The target is a TIGR03067 domain-containing protein from Longimicrobium.

Target sequence: MPDRASAMLRALAGNWRLDPARPELEAVFGDVALTITPGGEVLYAMRDGSAAVELHAVVVIENGRAWMDAGGGEMSPLVLTDDGFLLMDEGEAQAAFVRAR

Starting nanobody, numbered sequentially along the chain: QVQLQESGGGLVMTGGSLRLSCAVSGRTSAARTYAWFRQAPGKEREFVSGMMLMFNLTYSADSVKDRFTISRDKTKNTVYLQMNSLKPEDTAVYYCAASVRVVGGSLAKPENYDYWGQGTQVTVSS

Modelled complex:
């Protein structure tokens, strides 16, 4: 039983940044990097101009699905694609992340 | 694509309270950050308070942080500024602004906001 949620969290864990092949995403989401721990903690790091902001969220696993819960009242669906993108829906936009080193 | 209309300004005595409203219409799902700015005669427009929707985080300029609170009613598509303990130096035109970006450490920069209301006058008398 353990552990589809733990397996999902391990699959999501790592460092992510916006897909550089899609430069329009930075116009919507800023210069964003995510660090996801195996425990499901999310560090959402955003640089906008000279400022850097680090915000915290958590991954929620429920009914075999993943969301980012940033505290905004609605959780953002997270999908890890077969080709290694992490997709995050936020309102009418979708961020696409690739693994960073 | 996002339209903003402020209301609720007026004349108030020192120590009083007002709540400003900003009605948001159009493609409201495109907005990710809201803020209030103000401009007194002869001064530059200055940041008052802002809200990042994704994180439900707010902050206010140091000069107002103990007295002013930004909030939002998603059901009504309305952003508010609750202003308490008003002072004569709070006299200004107050503007609602929206950004289609997740604006973080640059919330105070007017250039990061894509849409602006027409403004509502607040006058605080002695």
């Amino acid at each position: 039983m353990p552990d589809r949620a733990s397996a999902m969290l391990r699959a999501l864990a790592g460092n992510w940044r916006l897909d550089p092949a899609r430069p329009e995403l930075e116009a919507v989401f800023g210069d964003v990097a995510l660090t996801i721990t195996p425990g499901g903690e999310v560090l959402y790091a955003m640089r906008d101009g000279s400022a850097a902001v680090e915000l915290h969220a958590v991954v929620v696993i429920e009914n075999g699905r993943a969301w980012m819960d940033a505290g905004g009242g609605e959780m953002s669906p997270l999908v890890l694609t077969d080709d290694g993108f992490l997709l995050m829906d936020e309102g009418e936009a979708q961020a696409a992340f690739v693994r960073a080193r | 694509q996002v339209q903003l209309q402020e209301s609720g300004g007026g004349l108030v005595m020192t120590g009083g309270s007002l709540r400003l409203s900003c009605a948001v219409s159009g493609r409201t799902s495109a907005a990710r950050t809201y803020a209030w700015f103000r401009q007194a005669p002869g001064k530059e427009r200055e940041f008052v308070s802002g809200m990042m929707l994704m994180f439900n985080l707010t902050y206010s300029a140091d000069s107002v942080k103990d007295r002013f609170t930004i909030s939002r009613d998603k059901t009504k598509n309305t952003v508010y500024l609750q202003m308490n303990s008003l002072k004569p130096e709070d006299t200004a035109v107050y503007y609602c602004a929206a950004s289609v970006r997740v604006v973080g450490g640059s919330l105070a920069k007017p250039e990061n906001y894509d849409y602006w209301g027409q403004g509502t006058q607040v006058t605080v008398s002695s």

The structures and binding effects here are computed, so they are plausible guesses rather than measurements.

The first trial was G104K, in the nanobody's CDR3. The starting design had no reliable pose, so the glycine had no known contacts. Predicted binding was weaker, and the variant was just as hard to place, leaving the cause unclear.

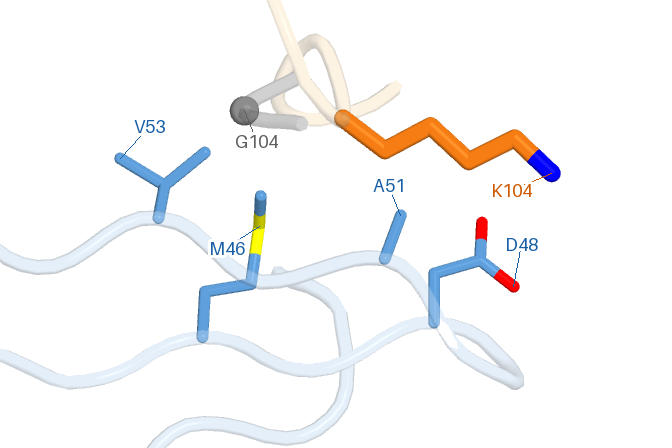
G104K near target M46, D48, A51 and V53, with the old side chain gray, the new one orange and target residues blue. Each close-up shows one of several predicted models, with close polar atoms joined by dashes; the text counts only contacts that most of the models share.

F55Y added a hydroxyl to a CDR2 phenylalanine whose contacts were likewise unknown. It came out behind in the prediction, with no dependable pose to explain why.

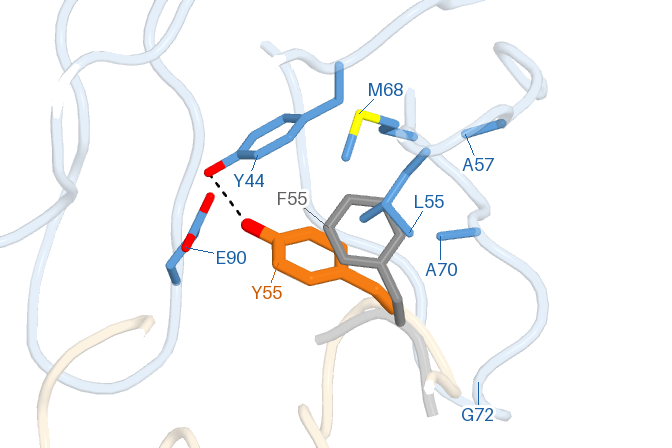
F55Y among target Y44, L55, M68 and A70.

V102T replaced a CDR3 valine, also without an established partner, with a similarly shaped but polar residue. Predicted affinity rose, and this became the parent for further mutations. The complex now had a credible pose, with T102 against target M46. Threonine may suit a site that needs both packing and hydrogen bonding.

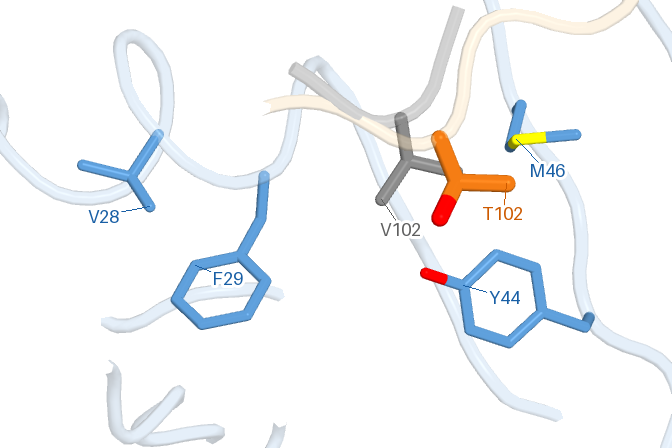
V102T with target V28, F29, Y44 and M46.

M54T shortened a CDR2 methionine that lay against target Y44, M68, A70 and E90 and made a backbone hydrogen bond with G72. The variant was predicted to bind worse, and its pose became uncertain. A short, branched threonine probably cannot fill the space that methionine reaches.

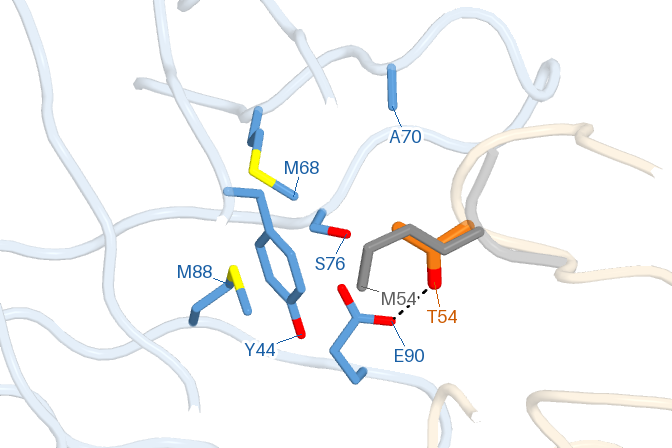
M54T beside target Y44, M68, A70 and E90.

In CDR3, N112R lengthened a residue that only grazed target D48. The predicted effect was negative, and no clear pose remained. Placing a positive charge near an acid was evidently not enough.

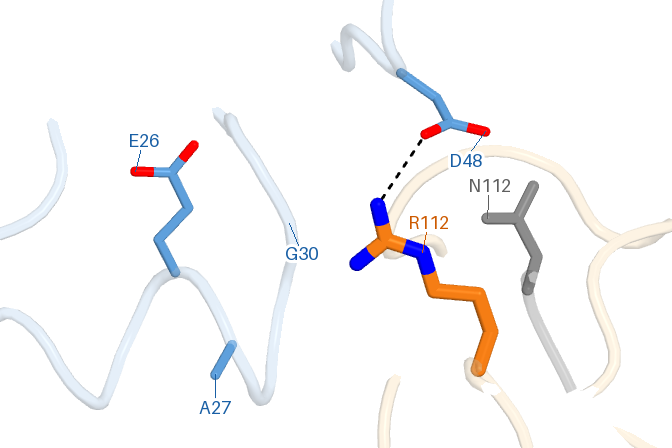
N112R near target E26, A27 and D48.

R101F put an aromatic ring in place of a CDR3 arginine resting on the target's helical V28 and F29. Predicted affinity fell, and the pose was lost. Although those neighbors are hydrophobic, the site may need arginine's flexibility or polar tip.

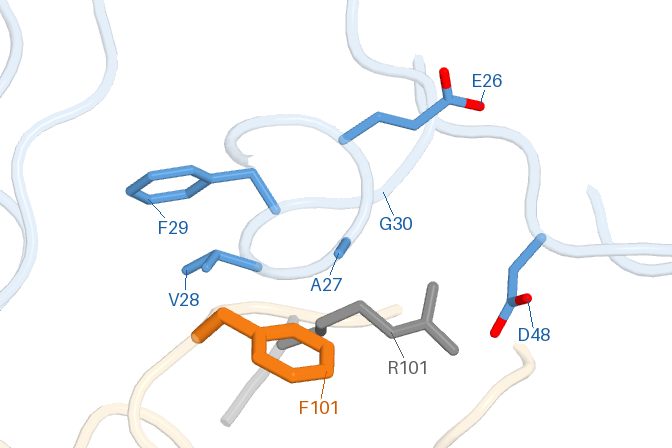
R101F with target A27, V28 and F29.

R32S trimmed a CDR1 arginine that formed a salt bridge with target E90, hydrogen-bonded to its backbone and leaned on E90 and G91. Predicted binding weakened, with no trustworthy pose. Serine has neither the charge nor the reach to replace those interactions, which likely explains the loss.

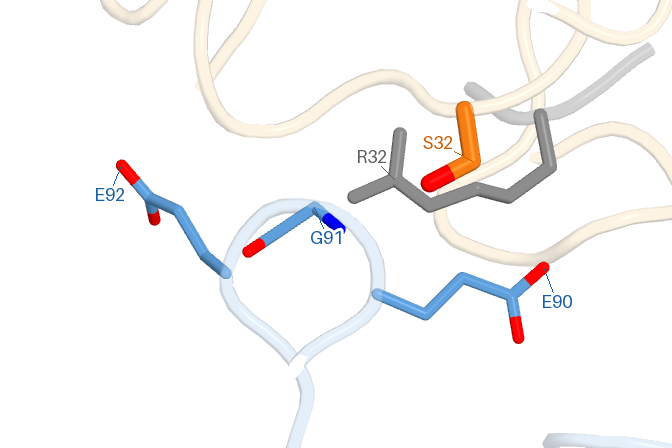
R32S beside target E90, G91 and E92.

R27N changed another CDR1 arginine, this one lying against target E92 in a salt bridge. It came out far behind in the prediction and could not be placed reliably. Losing the charge pair is the likeliest cause.

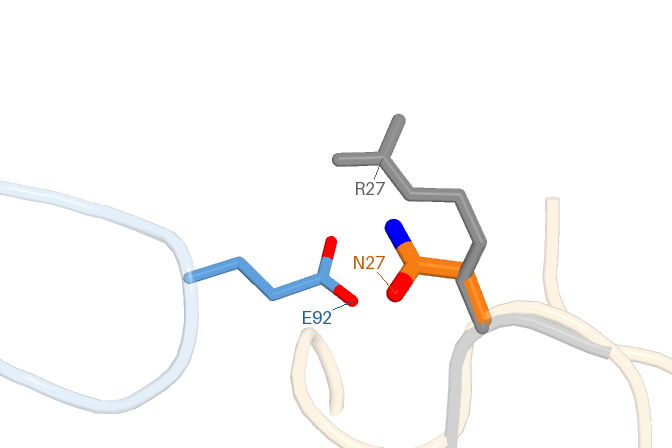
R27N near target E92, with the variant overlaid on the parent's pose.

N56S shrank a CDR2 asparagine that brushed the target's loop glycines G71 and G72. The predicted effect was negative and the pose unresolved, which such faint contacts do little to explain.

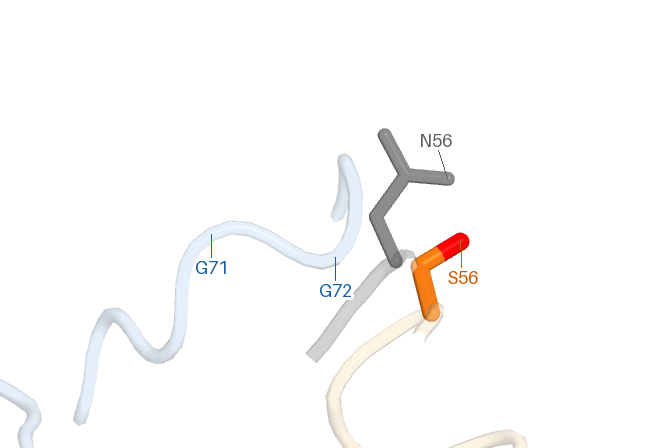
N56S next to target G71 and G72.

G105L gave a side chain to a CDR3 glycine that had only skimmed target A51 and V53. Predicted binding was stronger, and the mutation joined V102T in the parent. The leucine settled onto target A51, A52 and V53, probably burying a nonpolar stretch of strand that glycine had left exposed.

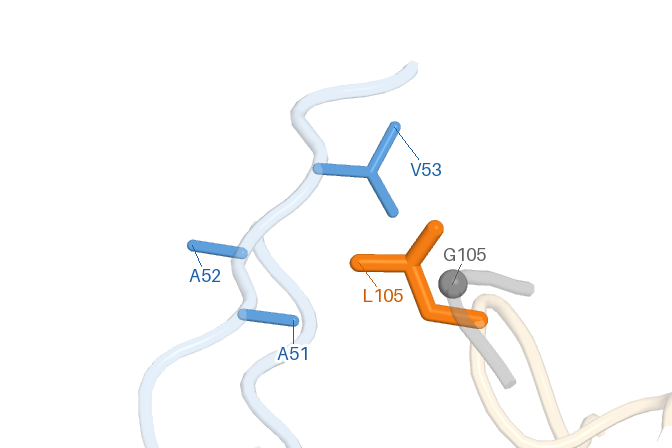
G105L with target A51, A52 and V53.

Y59M exchanged a CDR2 tyrosine that had no consistent contact with the target. The variant fell behind in the prediction. Methionine found no lasting partner either, so the contacts offer no explanation.

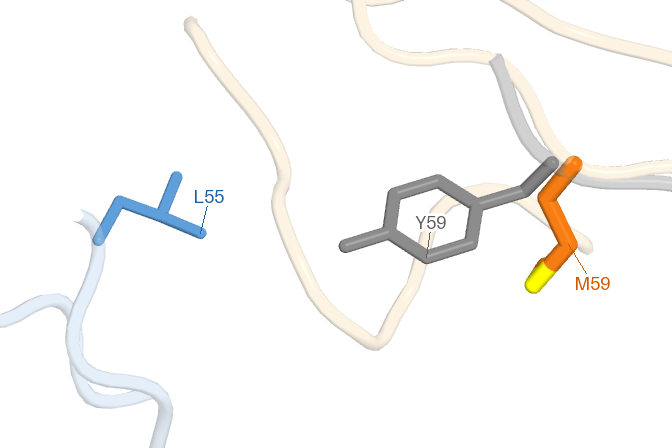
Y59M with target L55.

G104F put a ring on the CDR3 glycine that by now lightly touched target M46. Predicted affinity rose sharply, and this design became the parent. F104 packed against M46, while binder T102 gained a backbone hydrogen bond with target V28 and contact with F29. An aromatic ring suits methionine's greasy side chain and may have helped seat the whole loop. Lysine had fared worse here, though in a different parent.

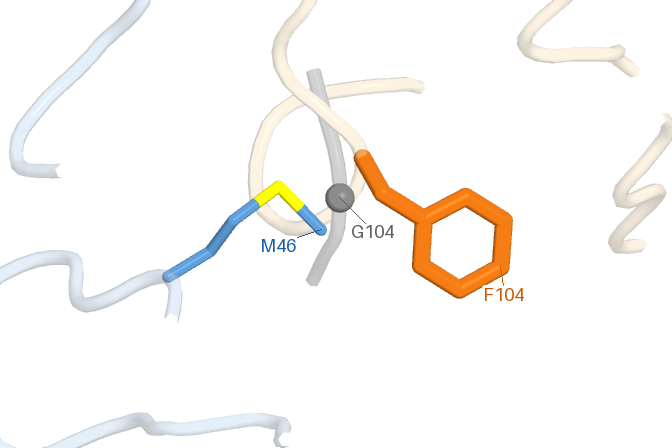
G104F beside target M46.

L57Y enlarged a CDR2 leucine that sat against target L55. The variant was predicted to bind much worse. Tyrosine still touched L55, but binder M52 lost target M46 while binder M54 picked up target M88. The bulkier ring may have nudged CDR2 out of its fit.

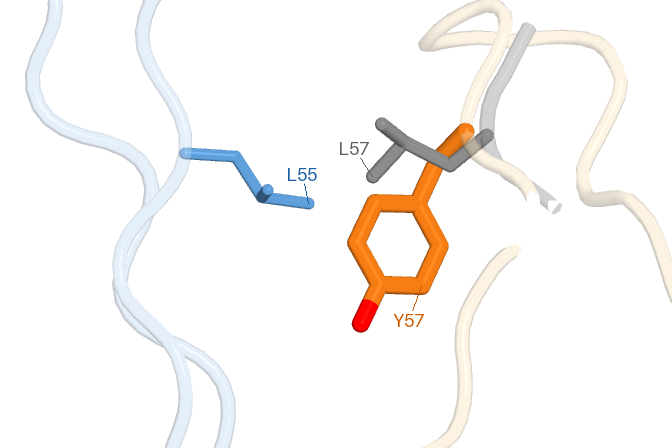
L57Y next to target L55.

L107N made a CDR3 leucine polar, at a position with no persistent target contact. Predicted binding was weaker. The asparagine hydrogen-bonded to target D48, and binder F104 reached target V53. However, binder L105 lost target M46 and R47, and binder R101 lost its hydrogen bond to the backbone of target A27. The new bond apparently did not repay the disturbance along the loop.

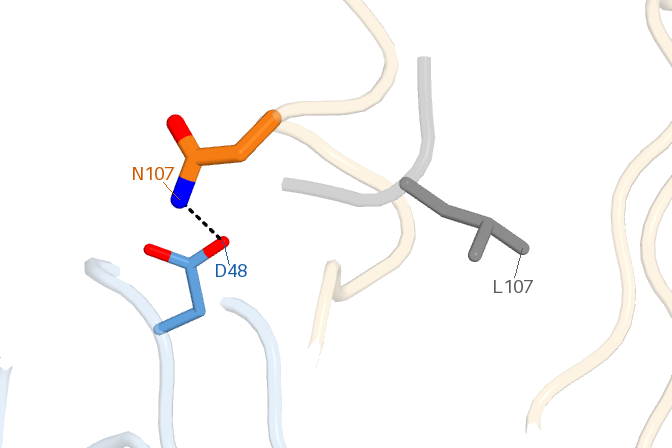
L107N near target D48, with the parent overlaid on the new pose.

R27Y swapped the CDR1 arginine paired with target E92 for tyrosine. Predicted affinity dropped steeply. Tyrosine packed on E92 and hydrogen-bonded to it, but the salt bridge was gone, as were the links from binder R101 to target A27 and from binder L105 to target M46. Neutral contact seems a poor substitute for charge here.

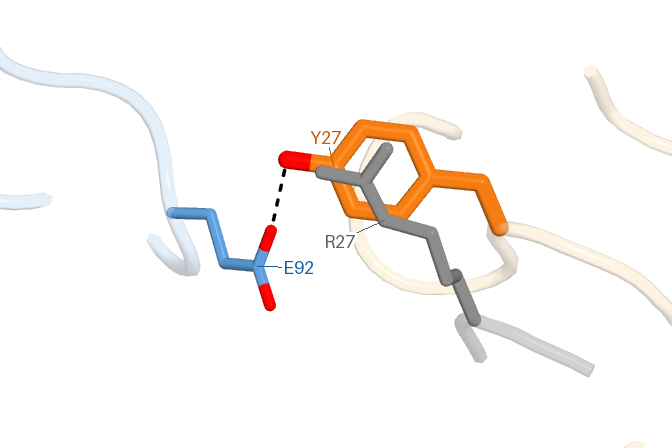
R27Y beside target E92.

A30N enlarged a CDR1 alanine at the fringe of target E92. The predicted effect was strongly negative. Asparagine made no stable contact, and binder R101 and T102 lost their holds on target A27 and F29, respectively. The change may have altered how the loops sit.

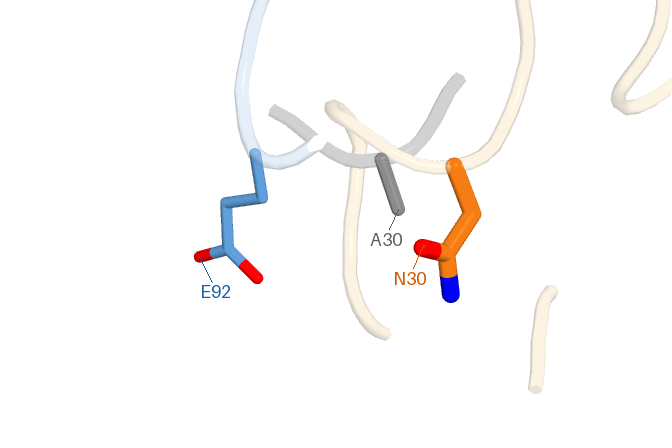
A30N near target E92.

A30G instead removed the methyl group of that alanine, which scarcely reached target E92. Predicted binding was much weaker. Glycine still grazed E92, and binder M52 lost target M46, which hardly explains so large a drop. With both a larger and a smaller residue behind, alanine may be supporting the shape of CDR1.

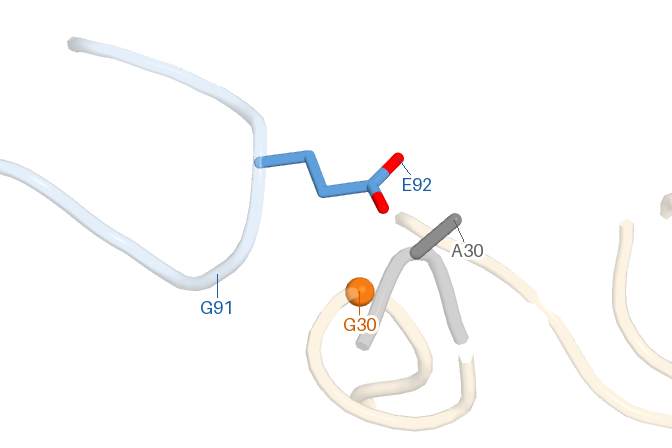
A30G near target G91 and E92.

R27S put a small polar residue in place of the arginine bridging to target E92. It finished far behind the parent in the prediction. Serine had no regular target contact, and the links from binder R101 to target A27 and binder T102 to target F29 disappeared. All three replacements at position 27 removed the positive charge, suggesting a common cause.

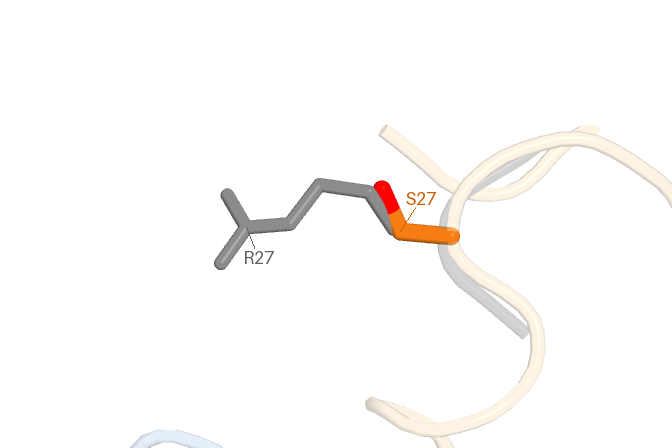
R27S with the parent overlaid on the new pose and no target residue close enough to draw.

T102L replaced the CDR3 threonine that touched target F29 and hydrogen-bonded to the backbone of V28 through both its own backbone and its side chain. Predicted affinity fell. Leucine kept the packing and the backbone pairing but not the side-chain bond. Binder R32 also traded its salt bridge with target E90 for a bond to that residue's backbone, and binder R101 let go of target A27. Since valine also trailed threonine, the hydroxyl probably matters.

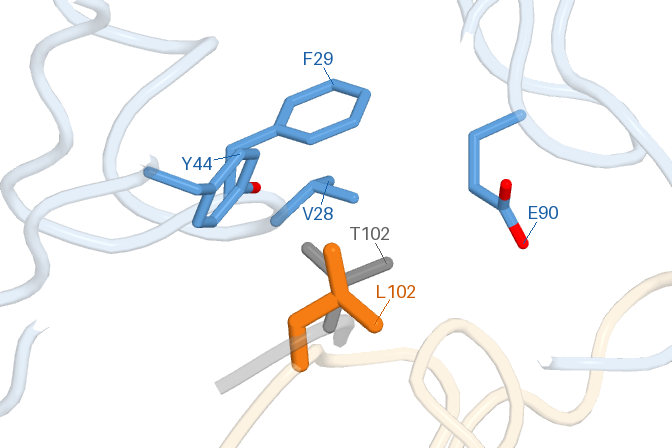
T102L among target V28, F29, Y44 and E90.

The best design carried V102T, G104F and G105L, all in CDR3. It was predicted to bind far better than the start, with moderate confidence in the modelled interface.

Final sequence: QVQLQESGGGLVMTGGSLRLSCAVSGRTSAARTYAWFRQAPGKEREFVSGMMLMFNLTYSADSVKDRFTISRDKTKNTVYLQMNSLKPEDTAVYYCAASVRTVFLSLAKPENYDYWGQGTQVTVSS

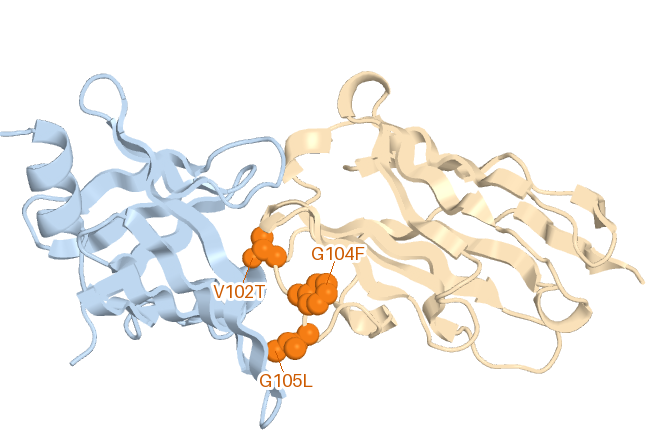
The final complex, with the target pale blue, the nanobody pale orange and the changed side chains as orange spheres.

For this target, the predictions favor hydrophobic cover over the strands, with polar anchors around it. In the binder's CDR3, that means an aromatic residue at 104 on target M46, and leucine at 105 across M46 to D48 and A51 to V53. Beside the target's helix, they favor threonine at binder 102 and arginine at 101, bonding to the backbones of target V28 and A27. In CDR2, M54 and F55 cover target Y44 and its neighbors, M52 meets target M46, and L57 rests on target L55.

The target's acids call for positive partners, especially binder R27 for E92 and R32 for E90. Binder K109 and K74 also pair with target D48 and E74, though neither was tested. The predictions argue against neutralizing the CDR1 arginines, shortening binder M54, putting tyrosine at 55 or 57, or making 102 purely hydrophobic. They also favor keeping binder A30, N56, Y59, L107 and N112, where little direct contact did not mean a residue was free to change.